Mutating a minibinder against an Aspergillus AA1-like domain-containing protein

The target is an AA1-like domain-containing protein from Aspergillus.

Target sequence: MHLSSVLAVALSAPSLTNAVLFHRNPNPALTWQVSNFTYHCSPGGCVYVFSIHGAETKNTPGFTADCLIPNSGKEEEYTQCDNEQVKAKVTPAADFIRNVKVEYSWLQGVTAEFHARGQINITLTDTYFTIPVTEVSGIA

Starting binder sequence: MEIRIDFIFTDDSLEALRRELERYLDEFLREAERSGNSRINYVVRLRVKAPIDEEVMEILRDFLEKVAKKKEEIRQSQ

Modelled complex:
């Protein structure tokens, strides 16, 4: 393997400084942990059951939820978990692959509302997995 | 009357996020001052599509707190 591409010999000031600012090291994303993921399928579709946990952080409240995703013809619609702040959906991505999407919502003080979202593709044999958070909306 | 300000950010550069949010806040402030109408309810909506870590969450929290504070100042100036 050759490391032949030096991306920038910066000739204009202050281009080297800008390149450093644009190449920050990856930070670990916020993640949620799914446990006890199980499924039950019939000719009409599948039901999914799992628990999910998000650890409290400085800027994000922690949560737990138990989710039951029923067999319905509306796979693209979110189902609320037993925690009303948490909703999830599970959709086919391939034969034994499922896309799991989760949204966690909370209020910040009296005036701001946050919605955080993450997703991951899993195999149906996975019973534990971690969902990275990849989108957040805020409204004030 | 309600004015909605929507912003979608998909850059994973933290410095770009800070810059765009400061510009967005400036646009909000100019719109609020230009209107001069105390009955306008400003609704600011921000969406970030990027790896979300603690630093991004802190930036978003701080930004929306600034928006909320400014909205309250506008309401009280009436």
């Amino acid at each position: 393997m050759h490391l032949s591409s030096v991306l920038a010999v910066a000739l204009s000031a202050p281009s080297l400084t800008n390149a450093v600012l644009f190449h920050r090291n990856p930070n670990p994303a916020l993640t949620w942990q799914v446990s006890n993921f199980t499924y039950h399928c019939s000719p009409g579709g599948c039901v999914y059951v799992f628990s999910i946990h998000g650890a409290e952080t400085k800027n994000t409240p922690g949560f737990t939820a138990d989710c039951l995703i029923p067999n319905s013809g509306k796979e693209e619609e979110y189902t609320q978990c037993d925690n009303e702040q948490v909703k999830a959906k599970v959709t086919p991505a391939a034969d034994f692959i499922r896309n799991v999407k989760v949204e966690y919502s909370w209020l910040q003080g009296v005036t701001a509302e946050f919605h955080a979202r993450g997703q991951i593709n899993i195999t149906l044999t996975d019973t534990y997995f971690t969902i990275p958070v990849t989108e957040v909306s805020g409204i004030a | 009357m309600e004015i909605r300000i929507d912003f979608i950010f998909t850059d994973d550069s933290l410095e770009a996020l800070r810059r765009e949010l400061e510009r967005y806040l400036d646009e909000f402030l100019r719109e609020a001052e230009r209107s001069g109408n105390s009955r306008i309810n400003y609704v600011v909506r921000l969406r970030v599509k990027a790896p979300i870590d603690e630093e991004v969450m802190e930036i978003l929290r701080d930004f929306l707190e600034k928006v909320a504070k400014k909205k309250e100042e506008i309401r009280q100036s009436q």

All structures and outcomes here are computed predictions, and none has been confirmed by experiment.

1. Q: In the binder's second strand, R45 lies against target I139 and K49 against target E135. What does R45M/K49H do to the starting design? A: Predicted binding is about the same, so neither mutation is kept. The binder settles differently, with M45 still on I139 and H49 adding a hydrogen bond to E135. Neither position seems to need a full positive charge.

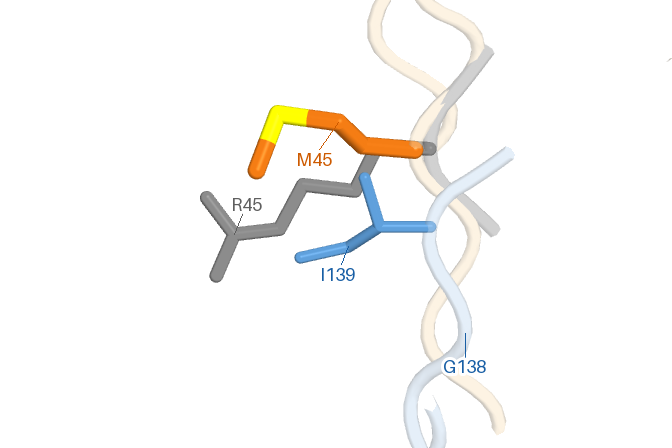
R45M near target G138 and I139, with the old binder laid onto the new pose, the old side chain gray, the new one orange and target residues blue. Only one of the repeated predictions is pictured each time, with dashes for its possible hydrogen bonds; the text follows the consensus of the predictions, so the two can differ.

2. Q: Binder E58, in the second helix, forms a salt bridge with target K58 and touches target N59. What happens with R45A/E58T, which also shortens the side chain on target I139? A: The pair is predicted to be harmless but brings no gain, and the starting design stays. A45 only grazes target G138 and I139, while T58 hydrogen-bonds to N59. The salt bridge appears dispensable.

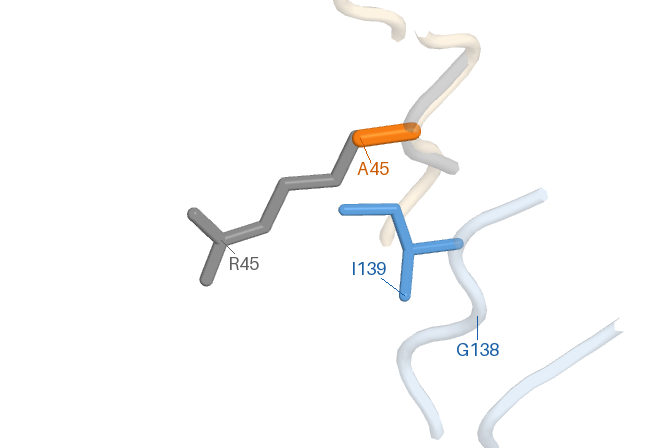
R45A beside target G138 and I139.

3. Q: Binder L46 pairs its backbone with target G138. Binder I52, in the following loop, makes backbone hydrogen bonds with target L30 and V133 and rests against V133 through V136. How does L46K/I52A fare? A: Predicted affinity decreases sharply. K46 loses the strand pairing, and A52 keeps its backbone bonds but loses the packing. Both hydrophobic side chains probably help seat the binder, though their shares cannot be separated.

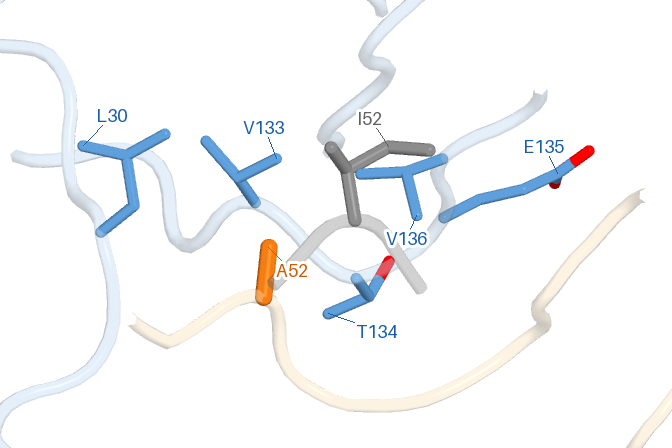
I52A among target L30 and V133 through V136.

4. Q: M57, on the binder's second helix, nestles against target W106, F114 and V136. What is the effect of M57Q? A: The variant is predicted to bind worse. Q57 leaves those residues to touch target N59 and hydrogen-bond to T60. Glutamine is similar in size to methionine, so the likely problem is polarity: an amide suits this aromatic, oily patch poorly.

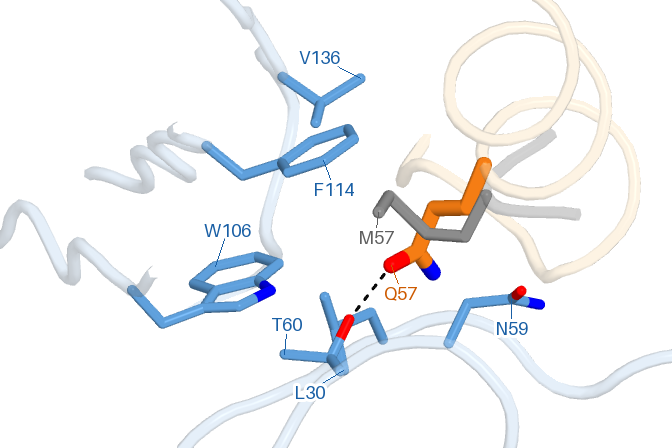
M57Q with target N59, T60, W106, F114 and V136.

5. Q: Binder R47 lies along target E135, and binder E54, early in the second helix, hydrogen-bonds to target T57 and N59. What comes of R47K/E54D? A: Predicted binding is stronger, and this becomes the best design so far. K47 stays on E135, while D54 keeps the hydrogen bonds and adds packing and a backbone bond to N59. The shorter acid may let the helix fit this loop more snugly, but either mutation could be responsible.

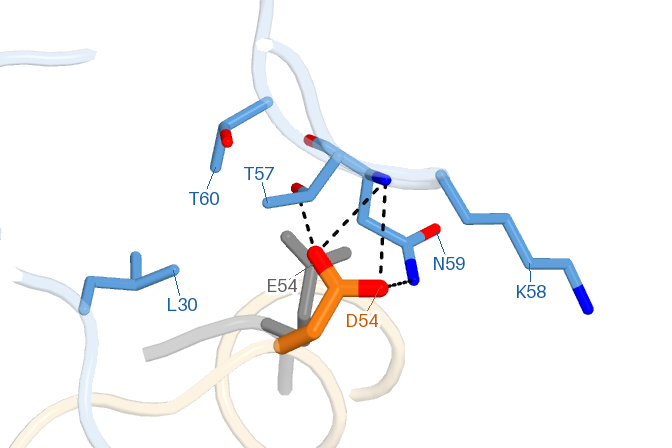
E54D beside target T57, K58, N59 and T60.

6. Q: Binder T10, in a loop, touches target H2, and binder V44 pairs its backbone with target A140. How does T10K/V44P compare with the best design so far? A: It is expected to be a weaker binder. K10 finds no lasting partner, and the binder shifts, though P44 retains a backbone bond to A140. Proline lacks an amide hydrogen and fits strands poorly, which may contribute alongside the lost H2 contact.

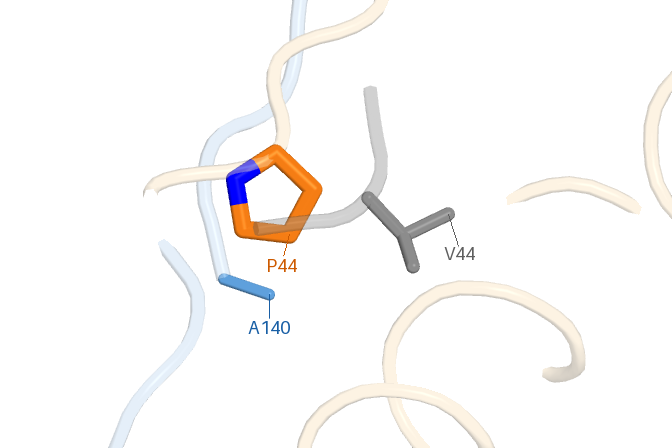
V44P next to target A140.

7. Q: F7, in the binder's first strand, touches target V9, while binder loop residue D11 has no consistent partner. Does F7L/D11N matter? A: Predicted affinity hardly moves, and the pair is not carried forward. Neither new side chain holds a contact with the target, so the V9 contact seems to be incidental.

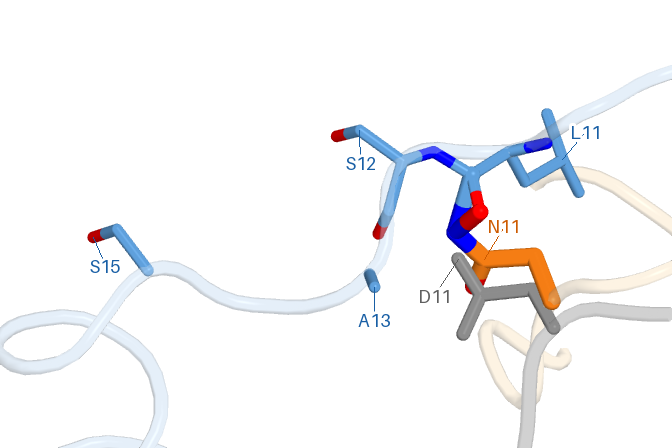
D11N with target L11, S12, A13 and S15.

8. Q: On the binder's second helix, L60 touches target F114 and V136, and R61 hydrogen-bonds to target N59 while lying against Q108 and F114. What does L60F/R61S do? A: The pair is predicted to be harmful. F60 extends its contacts to target S137 and G138, but S61 retains only F114. Serine may be too short to span the site, or the bulkier ring may displace the helix.

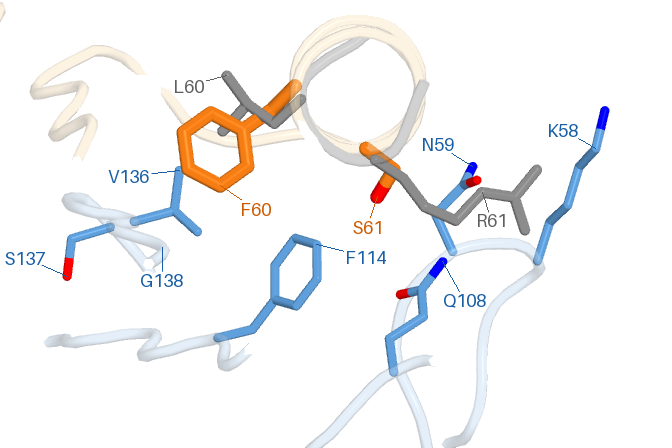
L60F/R61S with target N59, Q108, F114 and V136 through G138.

9. Q: What happens when binder R61, which reaches target N59, Q108 and F114, is changed alone by R61Q? A: Predicted binding is essentially unchanged, and arginine stays. Q61 touches the same residues and hydrogen-bonds to Q108 and the N59 backbone, while binder E58 loses its salt bridge. Reach and hydrogen bonding appear to count for more here than charge.

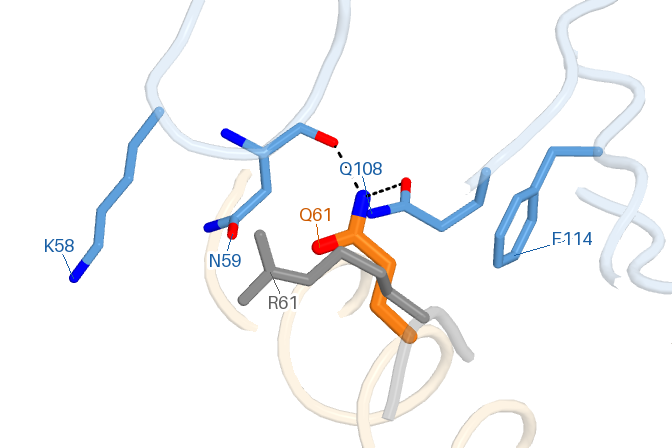
R61Q among target K58, N59, Q108 and F114.

10. Q: Binder K47, in the second strand, rests against target E135. What is the result of K47T? A: Predicted affinity increases, making this the best design so far. T47 keeps the E135 contact and adds a hydrogen bond to target S137, which neither arginine nor lysine made. That bond is a plausible cause, as is threonine's natural preference for strands.

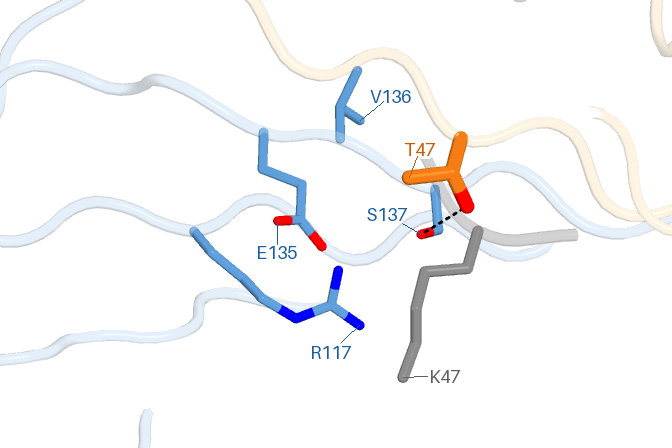
K47T with target R117, E135, V136 and S137.

11. Q: Binder F9, in the first strand, and Y24, in the first helix, make no regular contact with the target. How does F9Y/Y24E turn out? A: The variant is predicted to bind worse. The new residues also stay clear of the target, yet binder L64 loses target A112 and binder A68 loses target T111. Direct contacts offer no explanation; the added polarity may disturb the binder's own packing.

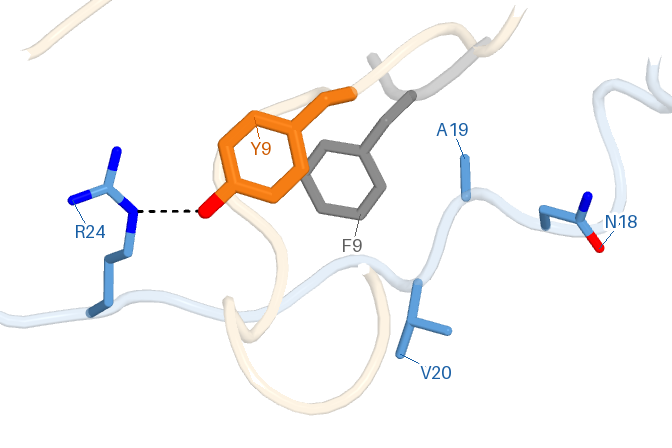
F9Y with target N18, A19, V20 and R24.

12. Q: Binder R45 lies on target I139, and binder loop residue A50 makes a backbone hydrogen bond with target T134. What follows from R45N/A50M? A: The pair is predicted to be helpful and joins the best design so far. N45 and M50 make the same contacts as their predecessors, although the binder sits differently. Those contacts do not explain the gain, and neither mutation can be credited alone.

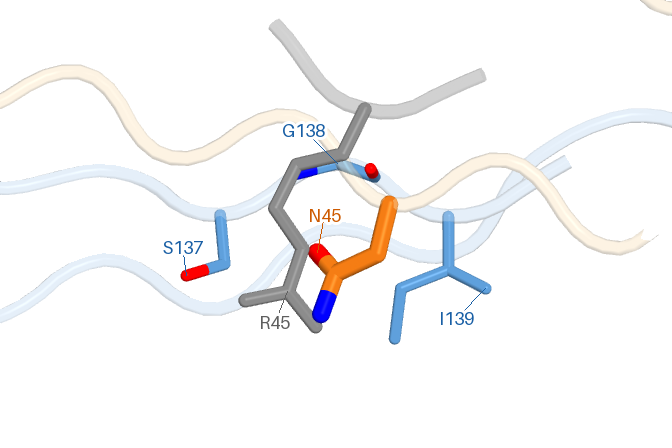
R45N beside target S137, G138 and I139.

13. Q: L64, on the binder's second helix, touches target A112, F114, G138 and A140. What does L64I change? A: Predicted binding stays about level, and leucine is retained. I64 holds only F114 and G138, and binder M57 and R61 give up some contacts. The site seems to tolerate a differently branched hydrophobic side chain.

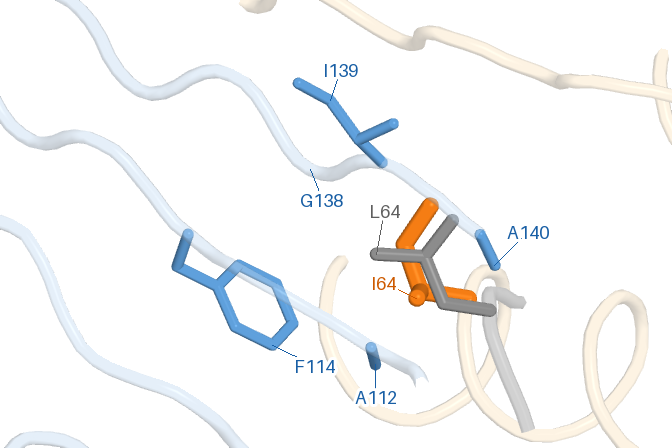
L64I among target A112, F114, G138 and A140.

14. Q: Binder D54 hydrogen-bonds to target T57 and N59, while binder E55 forms a salt bridge with target R24 and a hydrogen bond with N27. What is the effect of D54Q/E55Q? A: The pair is predicted to be harmless, with no advantage that would carry it forward. Q54 still bonds to N59 and Q55 to N27, but the salt bridge is gone. Neutral amides apparently serve about as well as acids here.

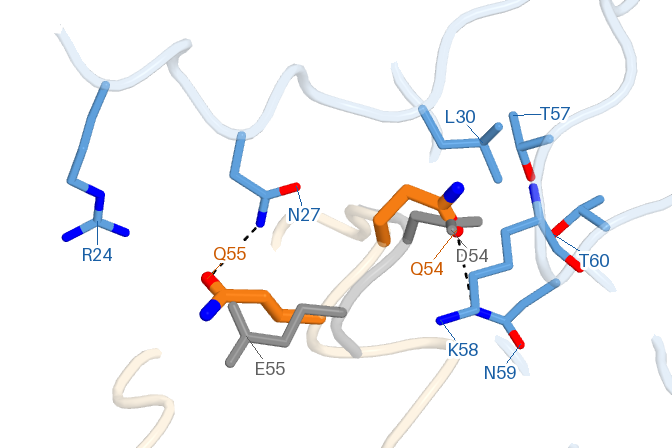
D54Q/E55Q with target R24, N27, T57 and N59.

15. Q: How does D54Y fare, placing an aromatic ring where binder D54 bonds to target T57 and N59? A: It is expected to bind about as well, and aspartate stays. Y54 gives up those bonds, lies against target P28 and T57, and makes a backbone hydrogen bond with P28. The new contacts may offset the old, suggesting that this position has several workable arrangements.

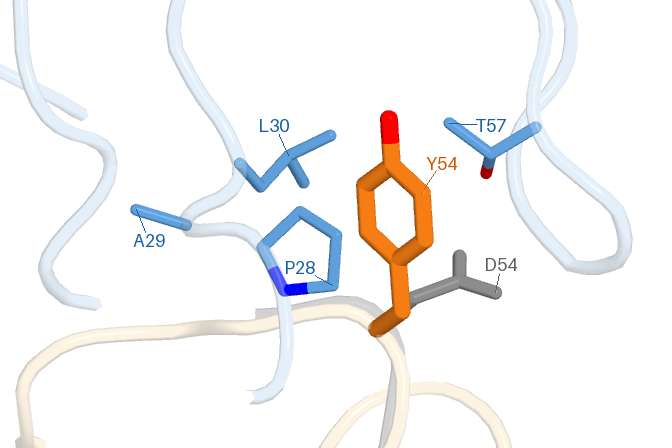
D54Y near target P28, A29, L30 and T57, with the old binder laid onto the new pose.

16. Q: Binder R61 now hydrogen-bonds to target N59 and the K58 backbone, and touches Q108 and F114. What does R61Q do in this background? A: Predicted affinity is again little changed, so the mutation is left out. Q61 hydrogen-bonds to N59 and Q108 and keeps F114, while binder D54 and E55 each lose a hydrogen bond. As in trial 9, a long polar side chain seems sufficient.

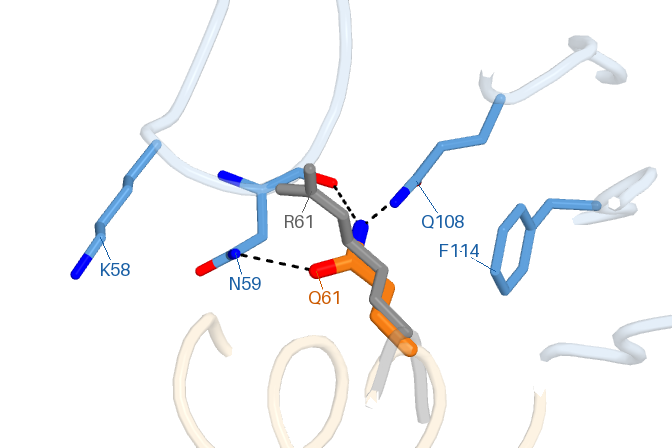
R61Q with target K58, N59, Q108 and F114.

17. Q: Binder N37 sits in a loop without a regular target partner, and binder V43, in the second strand, just brushes target I139 and A140. What does N37G/V43Q bring? A: Predicted binding is similar, and neither mutation is adopted. G37 remains out of contact, while Q43 settles against I139. Extra contact at this end of the strand appears to add little.

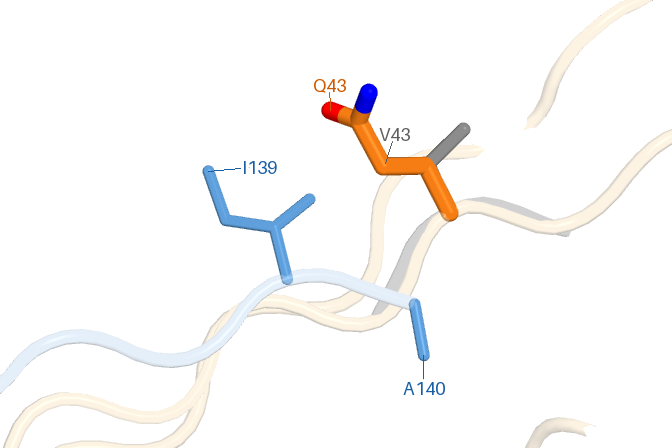
V43Q beside target I139 and A140.

18. Q: Binder S13 lies in a loop and holds no contact with the target. What happens with S13K? A: Predicted binding is much weaker. K13 has no lasting partner either, but binder K71 loses its hold on target A140 and binder E55 its bond to target N27. These changes do not readily account for so large a drop. Serine may stabilize the start of the binder's first helix, but that is conjecture.

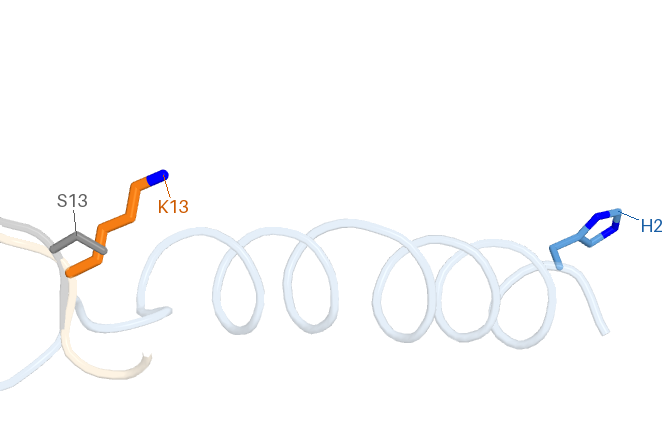
S13K with target H2.

The best design overall comes from trial 12. It carries R45N/R47T/A50M/E54D and is predicted to bind far better than the starting design, with a confidently modelled interface.

Final binder sequence: MEIRIDFIFTDDSLEALRRELERYLDEFLREAERSGNSRINYVVNLTVKMPIDDEVMEILRDFLEKVAKKKEEIRQSQ

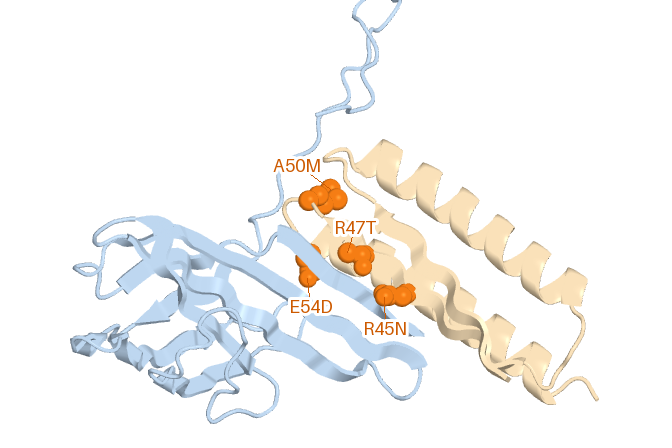
The whole final complex, with the target pale blue, the binder pale orange and side chains that differ from the start shown as orange spheres.

The predictions favor a binder that pairs a strand with target T134 through A140, using the backbone of binder positions 44, 46, 48 and 50. Threonine at 47 suits this strand and reaches target S137, while 45 accepts varied side chains. Hydrophobic residues are favored at binder 46 and 52, and at 57, 60 and 64 on the helix covering the target's W106, F114 and V136 patch. The evidence is most direct for M57.

Around that patch, the predictions favor a long polar side chain at binder 61, either arginine or glutamine, to reach target N59 and Q108. Aspartate at 54 fits the target's T57 and N59 loop, although glutamine and tyrosine are tolerated, and the salt bridges to target R24 and K58 appear optional.

The predictions argue against glutamine at binder 57 and lysine at 13. They also disfavor L46K/I52A, T10K/V44P, L60F/R61S and F9Y/Y24E, each tested only as a pair. Binder residues with no target contact of their own can still matter greatly to predicted binding.